The target is a NUDIX domain-containing protein from Haloarculaceae: MTASDSRPASGPGPIYDPESLRDSDDVPFHEDTETVDETTLDRLEAMDDMAPVGVTDEDDETLVMQVTETCDWKIPAASVGPDDDFAATARRWVETNAGVAVELTAVEGVWRFEARSADSDRTAERYFVVFAASPAESRNADGEAVDIGWFTDLPADAVAVPGTDLFFD

The starting design is a 68-residue minibinder: MNEEEIKELIALLEELDKEEREFFKAFRKAKEKKGGGSSEKNVAAALFSFVMFIWFLYAKLISLRRQR

The predicted pose of the binder on its target:
Amino acid sequence: MTASDSRPASGPGPIYDPESLRDSDDVPFHEDTETVDETTLDRLEAMDDMAPVGVTDEDDETLVMQVTETCDWKIPAASVGPDDDFAATARRWVETNAGVAVELTAVEGVWRFEARSADSDRTAERYFVVFAASPAESRNADGEAVDIGWFTDLPADAVAVPGTDLFFD
Amino acid sequence: MNEEEIKELIALLEELDKEEREFFKAFRKAKEKKGGGSSEKNVAAALFSFVMFIWFLYAKLISLRRQR
Repeated sequence: MTASDSRPASGPGPIYDPESLRDSDDVPFHEDTETVDETTLDRLEAMDDMAPVGVTDEDDETLVMQVTETCDWKIPAASVGPDDDFAATARRWVETNAGVAVELTAVEGVWRFEARSADSDRTAERYFVVFAASPAESRNADGEAVDIGWFTDLPADAVAVPGTDLFFD
Repeated sequence: MNEEEIKELIALLEELDKEEREFFKAFRKAKEKKGGGSSEKNVAAALFSFVMFIWFLYAKLISLRRQR
């Protein structure tokens, strides 16, 4: 039965606090705890929360990028500051860095990761908020640029981290 | 950030990216030998902080290269 309210007319609204999505029935909320060394804790404390974006076009191909020709291909992921809107930051990051205007269509999931020191009482936590998106216009045929690609499948040796595999066959 | 610092971050990313790929290659081989199962969940949890830092470096360097 098709009704006007059976799916959203627009994508996700602003997200300033990923914990606000914990109560949502529509968004899976994942939590994991890991025991790590002090170097890893230092790295987690130095990074930002992240907003990966699966941008899938009409041909079921997903936008990927690489830093150098020897690095792995990964979906775009925005670094999100402590007071920033995850959704606006993600959209802007993709438009700025991939040159693709996008419409966010859903939040696919929130991952909360807590790391605890093996050697002290230190802890750190980080959030990933994974968005689905589509190009606002038909994508440019120039998707063959060295650092940008549109793939149905990741290369056989690529790493598919949590959330990324939602966008590949 | 200056050119030397960017080169150092690229080198770090390439090293960590290689380590990540080698780890997951070994994980896939171990999974095939043992028939899979619950190890998928445990491995992802055990290395997620490492993988997240690699994604952070990836995003930072993409942004810096695009600004040039």

The binder's first helix lies along the target's V67–K74 loop. Its second reaches target E34 and F113, and its third runs from target R43 and M47 across to W93 and N97. Every structure and binding effect described here is computed, not measured. Each mutant is built on the incumbent, the best design so far, and its mutations are kept only if it takes that place.

## Positions 13, 14 and 17

In helix 1, L13 rests on target V67 and C71, E14 hydrogen-bonds to target T68 and T70, and D17 to the backbone of target D72. Would L13Y+E14D+D17K outcompete the incumbent?

No, it is predicted to lose badly, and it has no reliable docked structure. Changing size, reach and charge together may spoil the fit to the loop, but no one mutation can be blamed.

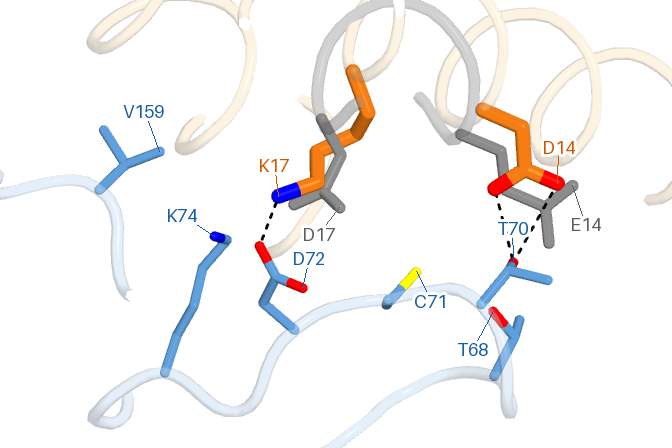
D17K and E14D near target T68, T70, C71 and D72, with old side chains gray, new ones orange and target residues blue. Throughout, dashed lines are the polar contacts of just the one model drawn; only those that persist from model to model count as bonds in the text.

## Position 53

F53, in helix 3, leans on target R43. What is the binding outcome of F53Y?

No meaningful shift is predicted. Tyrosine keeps the same contact, and its hydroxyl apparently adds little.

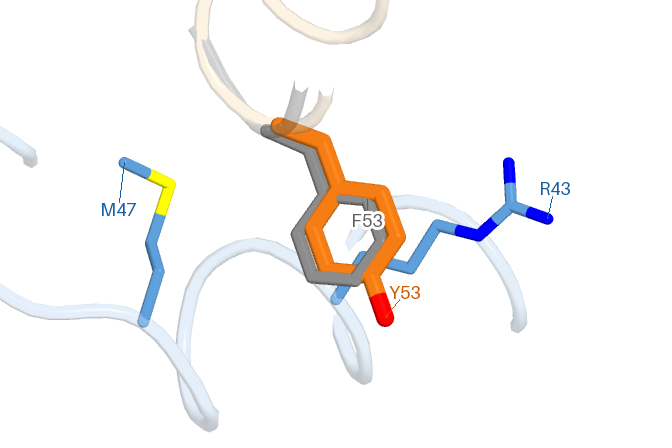
F53Y beside target R43 and M47.

## Positions 20, 48 and 53

Binder E20 forms a salt bridge with target K74, F48 in helix 2 touches target F113 and P162, and F53 meets target R43. How does E20R+F48V+F53Y compare with the incumbent?

It is predicted to bind far more weakly, with no dependable placement. Since F53Y alone is neutral, suspicion falls on the charge reversal beside target K74, the lost ring at 48, or both.

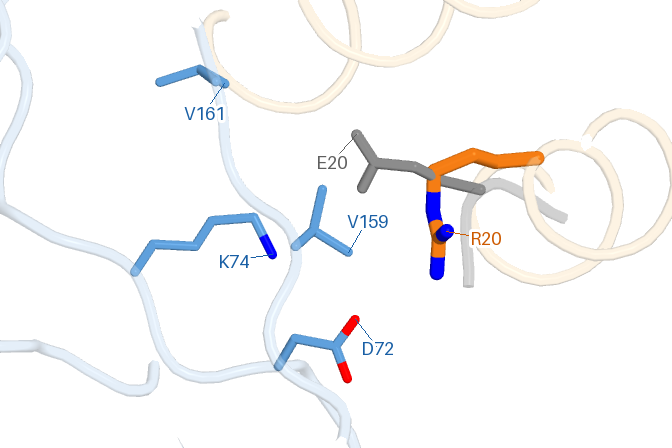
E20R near target D72, K74 and V159.

## Positions 42, 56 and 65

N42 in helix 2 has no lasting contact. In helix 3, F56 lies on target M47, D48 and M50, and R65 hydrogen-bonds to the backbone of target V67. Would N42Q+F56Y+R65I beat the incumbent?

Yes, the prediction favors it, and it becomes the incumbent. Q42 stays free, Y56 keeps both methionines, I65 only grazes target V67, and binder Q67 gains contact with target T96. These contacts do not clearly explain the gain or single out a mutation.

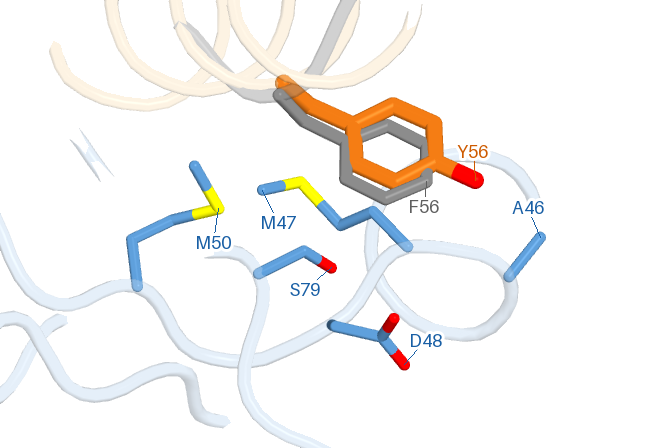
F56Y beside target M47, D48 and M50.

## Positions 14, 58 and 65

Binder E14 bonds to target T68 and T70, and I65 brushes target V67. Y58, in helix 3, sits against target M65, K74 and I75 and hydrogen-bonds to the backbone of the latter two. What does E14Y+Y58P+I65L do to binding?

A large reduction is predicted, and the complex cannot be modelled with confidence. Proline is the likeliest cause, since it disrupts helices and removes both ring and hydroxyl, though it is not tested alone.

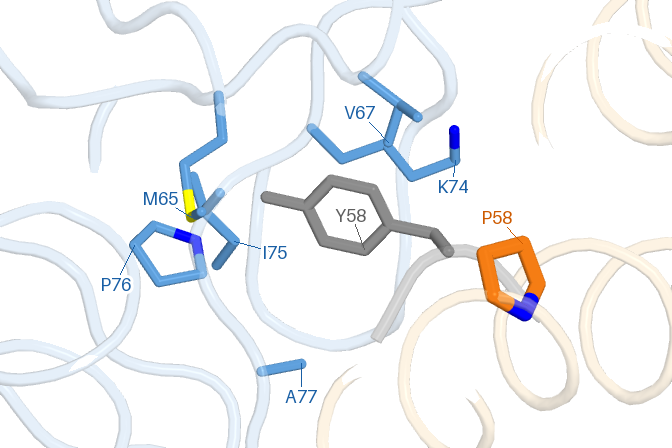
Y58P near target M65, K74 and I75.

## Position 41

K41, in helix 2, makes no steady contact. How does the K41R mutant bind relative to the incumbent?

It is expected to bind about equally well. Arginine finds no partner either, and a new salt bridge between binder R21 and target D157 brings no evident benefit.

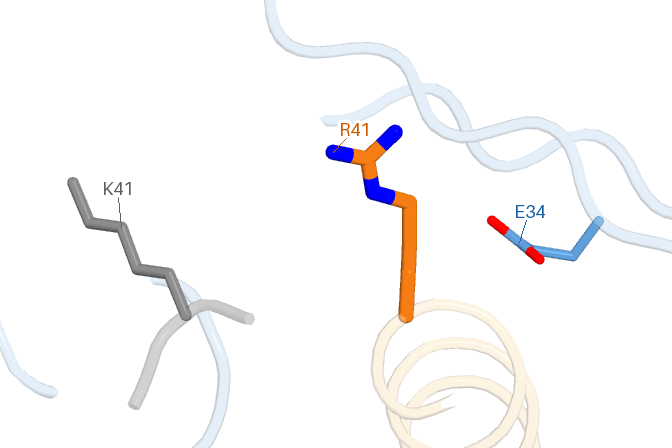
K41R and target E34, with the old binder overlaid on the new pose.

## Position 17

Binder D17 touches target C71 and D72, bonding to the backbone of D72 despite their like charges. Would D17E outcompete the incumbent?

Yes, it is predicted to, and it is carried forward. E17 keeps those contacts and adds a salt bridge to target K74, probably because the extra methylene brings its carboxylate within reach. Nearby, binder I10 gains target V67 and T68, while E14 loses its bond to T68.

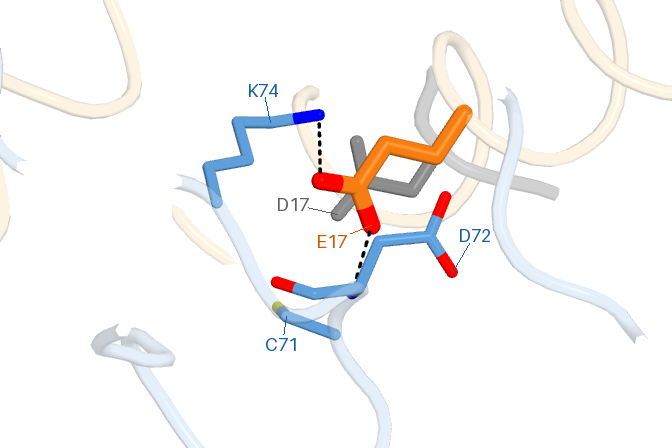
D17E beside target C71, D72 and K74.

## Position 59

A59, in helix 3, lightly touches target M50, A77 and W93. What is the binding outcome of A59E?

The prediction is a steep reduction. Glutamate actually makes more contacts, including hydrogen bonds to target W93 and the S79 backbone, but binder Y56 loses target M50. Forcing a charge into a tight, largely nonpolar space probably costs more than the bonds repay.

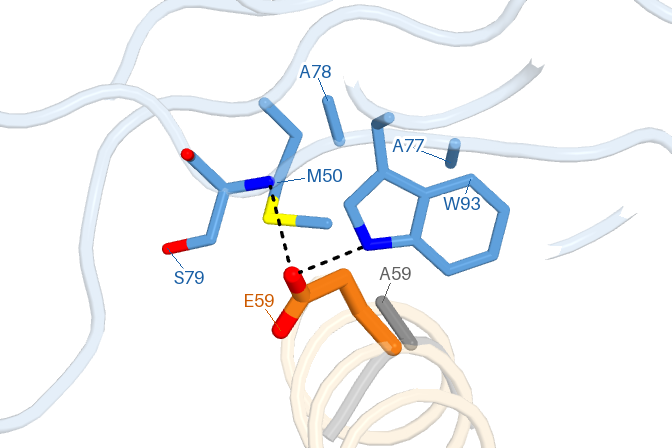
A59E among target M50, A77, S79 and W93.

## Positions 14, 44 and 66

Binder E14 bonds to target T70, A44 in helix 2 has no regular partner, and R66 at the end of helix 3 touches target I148. How does E14Q+A44R+R66V compare?

It is predicted to bind more tightly and becomes the incumbent. Q14 keeps the bond, R44 touches target D32 and forms a salt bridge with target E34, and V66 rests on target V146. Binder F48 shifts toward target T33, E34 and V36. Better charge pairing and nonpolar packing may both help, but their shares are unknown.

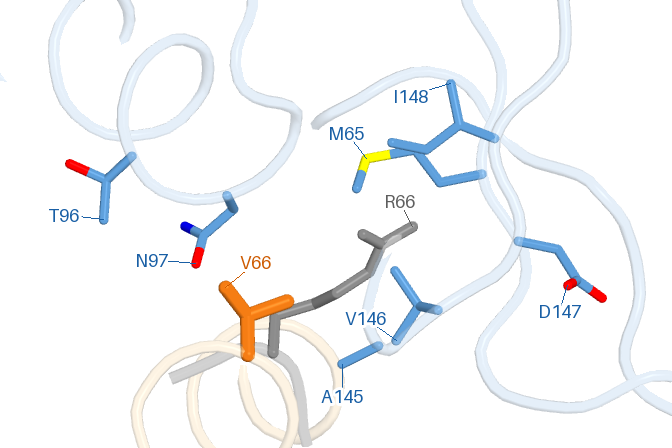
R66V near target V146, D147 and I148.

## Positions 48, 53 and 58

Binder F48 now spans target D32–E34, V36 and F113–A115. F53 leans on target R43, and Y58 bonds to the target's K74 and I75 backbone. Would F48I+F53Y+Y58F beat the incumbent?

No, it is expected to lose. I48 retains only target D32 and F113, Y53 adds target M47, and F58 keeps its packing without the hydrogen bonds. Binder R44 also loses its salt bridge. These losses may add up, though none is isolated.

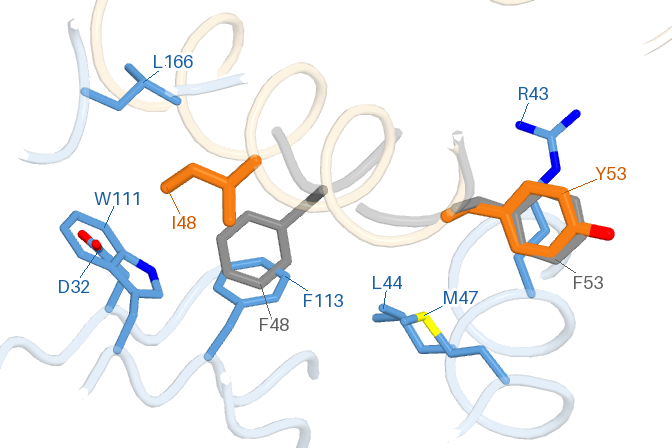
F48I and F53Y near target D32, R43, M47 and F113.

## Position 63

S63, in helix 3, hydrogen-bonds to target W93 and N97. What does S63V do to binding?

A reduction is predicted. Valine touches W93 but can make neither bond, which suggests that the hydroxyl matters here. The more distant salt bridge from binder R44 disappears too.

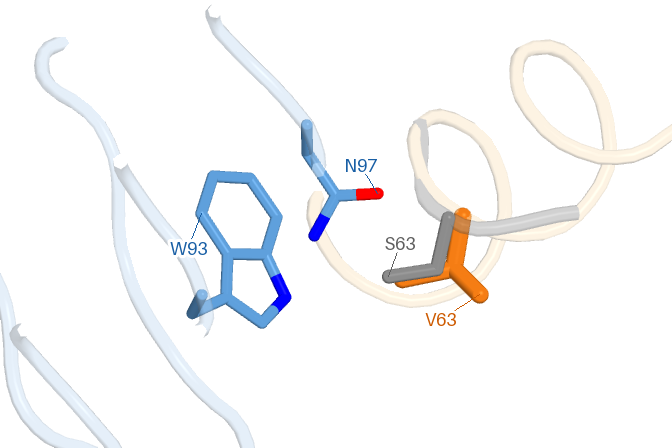
S63V beside target W93 and N97.

## Positions 48, 58 and 63

Binder F48 covers the target strands around E34 and F113, Y58 bonds to the target's K74 and I75 backbone, and S63 to target W93 and N97. How does F48I+Y58W+S63V compare?

It is modelled as binding more weakly. I48 keeps only target F113, W58 extends to target P76 and W93 without hydrogen bonding, and V63 merely touches W93. S63V is unfavorable alone and could account for the drop.

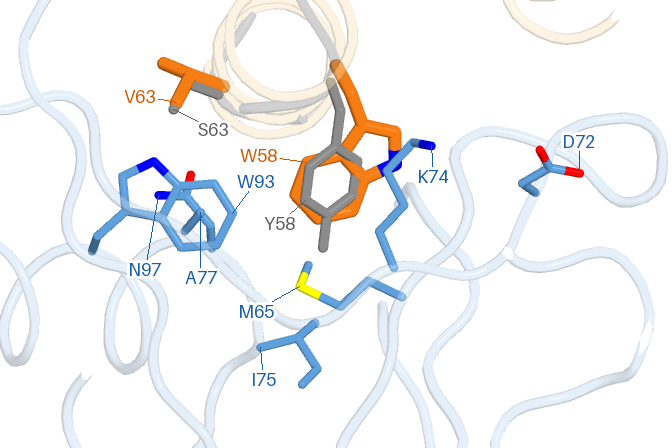
Y58W and S63V near target M65, K74, I75, W93 and N97.

## Position 53 again

Binder F53 still rests on target R43, though the incumbent has changed elsewhere. Would F53Y outcompete it?

Probably not, as the two are predicted to be evenly matched. Y53 again touches R43, so either ring seems to serve.

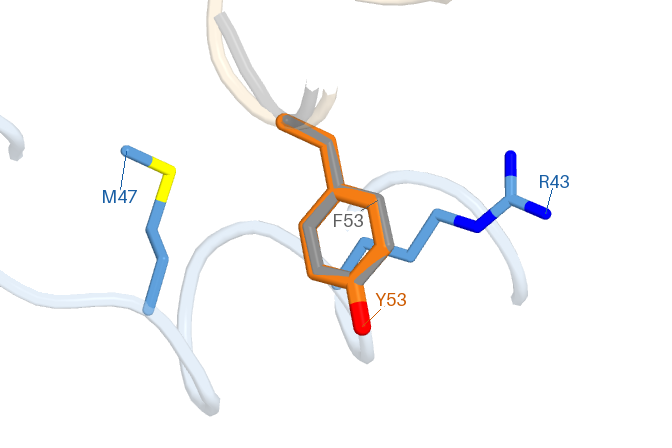
F53Y with target R43 and M47.

## Positions 17, 58 and 63

Binder E17 engages target C71, D72 and K74. Y58 meets target M65, K74 and I75, and S63 bonds to target W93 and N97. What is the binding outcome of E17L+Y58L+S63G?

A large reduction is predicted. L17 keeps only C71, L58 only K74, and G63 scarcely reaches N97. Binder I10 and L13 lose their hold on the loop as well. Removing polar anchors from both helices at once is the likely cause.

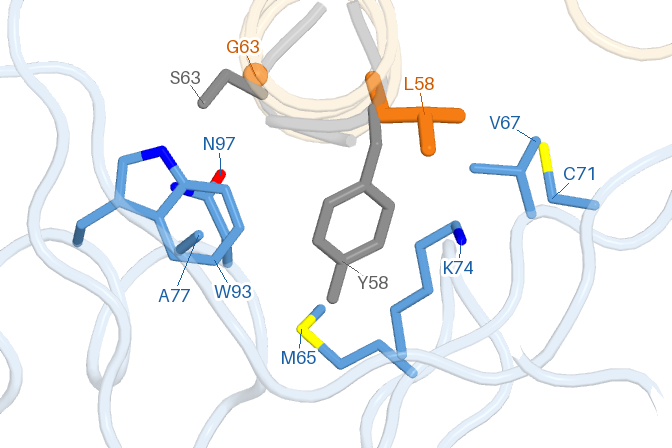
Y58L and S63G near target M65, K74, W93 and N97.

## Position 62

I62, in helix 3, nestles among target M65, V67, W93, N97 and V146. How does the I62V mutant bind relative to the incumbent?

Its predicted binding is much the same. Valine keeps only W93 and N97, so the other contacts seem dispensable for a small branched side chain.

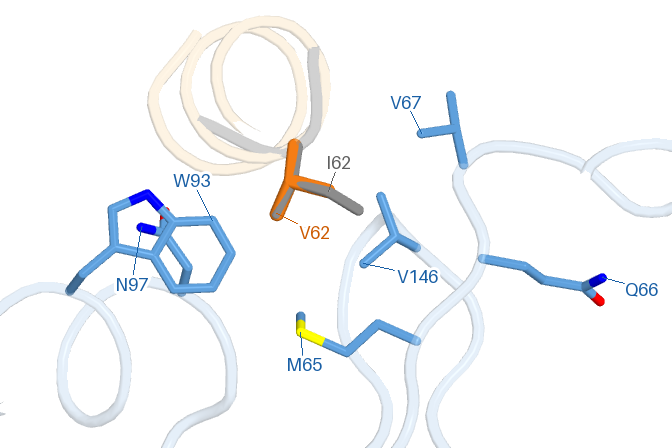
I62V among target M65, V67, W93, N97 and V146.

## Positions 48, 55 and 58

Binder F48 covers the strands around target E34 and F113. W55, in helix 3, lies on target K74, I75, A77, A160 and V161, and Y58 bonds to the target's K74 and I75 backbone. Would F48I+W55Y+Y58W beat the incumbent?

Probably not, since the prediction puts them level. I48 loses nearly all contact and binder R44 loses its salt bridge. However, Y55 hydrogen-bonds to the backbone of target I75 and P76, while W58 adds target P76 and W93. The tyrosine at 55 may take over the backbone bonding and help offset the losses.

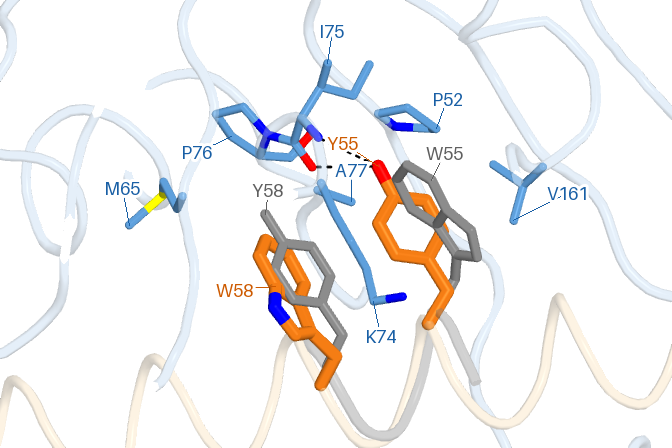
W55Y and Y58W near target M65, K74, I75, P76 and V161.

## Position 49

S49, in helix 2, only skims target T40 and R43. What does S49G do to binding?

No real shift is predicted. Glycine skims the same residues, suggesting that the serine side chain contributes little.

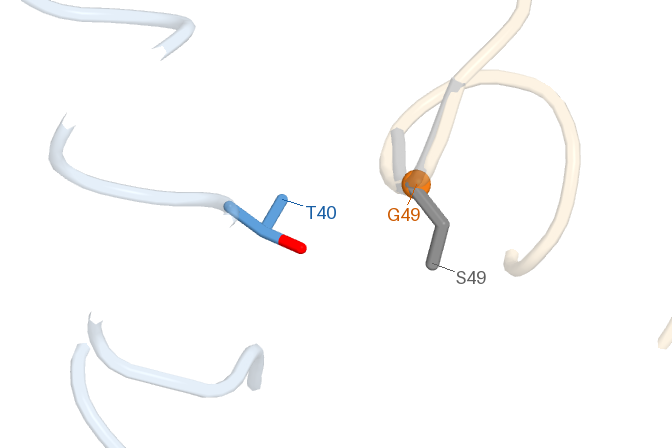
S49G near target T40.

## Positions 20, 28 and 62

In helix 1, E20 sits near the like-charged target D72, and R28 forms a salt bridge with target D157. Binder I62 lies between target M65, V67, W93, N97 and V146. How does E20L+R28Q+I62F compare?

It is predicted to bind far more weakly. L20 and Q28 have no steady partners, F62 loses N97 and V146, and the binder shifts, pulling its L13 off the target loop. An oversized ring at 62 or the lost salt bridge could be responsible.

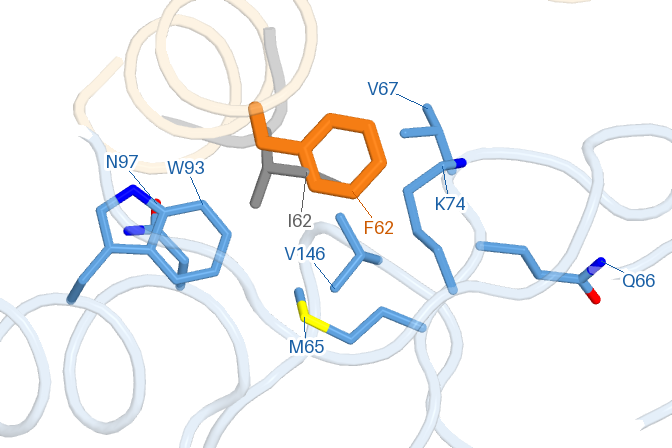
I62F among target M65, V67, W93, N97 and V146.

## What the target wants

The best design carries E14Q+D17E+N42Q+A44R+F56Y+R65I+R66V: MNEEEIKELIALLQELEKEEREFFKAFRKAKEKKGGGSSEKQVRAALFSFVMFIWYLYAKLISLIVQR

It is predicted to bind far better than the starting design, and its interface is modelled with confidence.

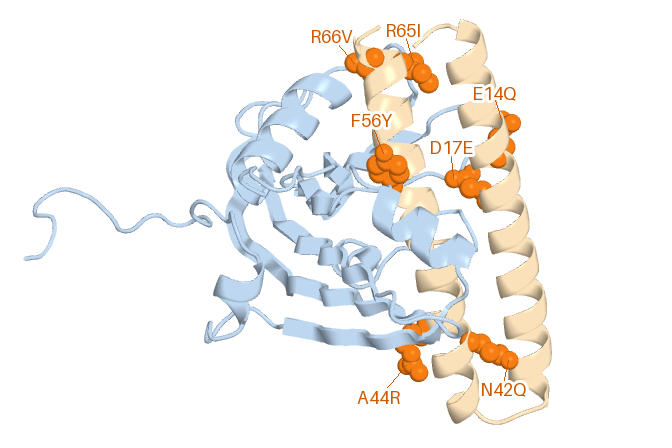
The final complex, with the target pale blue, the binder pale orange and side chains that differ from the start as orange spheres.

Along binder helix 1, the predictions favor glutamate at 17, long enough to reach target K74. Leucine at 13 and glutamine at 14 accompany it on the loop, and R28 pairs with target D157. In helix 2, the best design places arginine at 44 by target E34 and phenylalanine at 48 on the strands, although a mutant that loses most of these contacts holds level with changes at 55 and 58.

In helix 3, the predictions favor aromatics at 55 and 58, ideally with a tyrosine bonding to the target backbone around I75. They also favor a small residue at 59, isoleucine or valine at 62, and serine at 63 for target W93 and N97. Tyrosine at 56 and nonpolar residues at 65 and 66 belong to improved mutants but are untested alone. Binder positions 41, 49 and 53 tolerate the modest swaps tried.

The clearest things to avoid are glutamate at 59 and valine at 63. Proline or leucine at 58, a bulky ring at 62, and positive charges at 17 or 20 are also suspect, though each appears only alongside other mutations.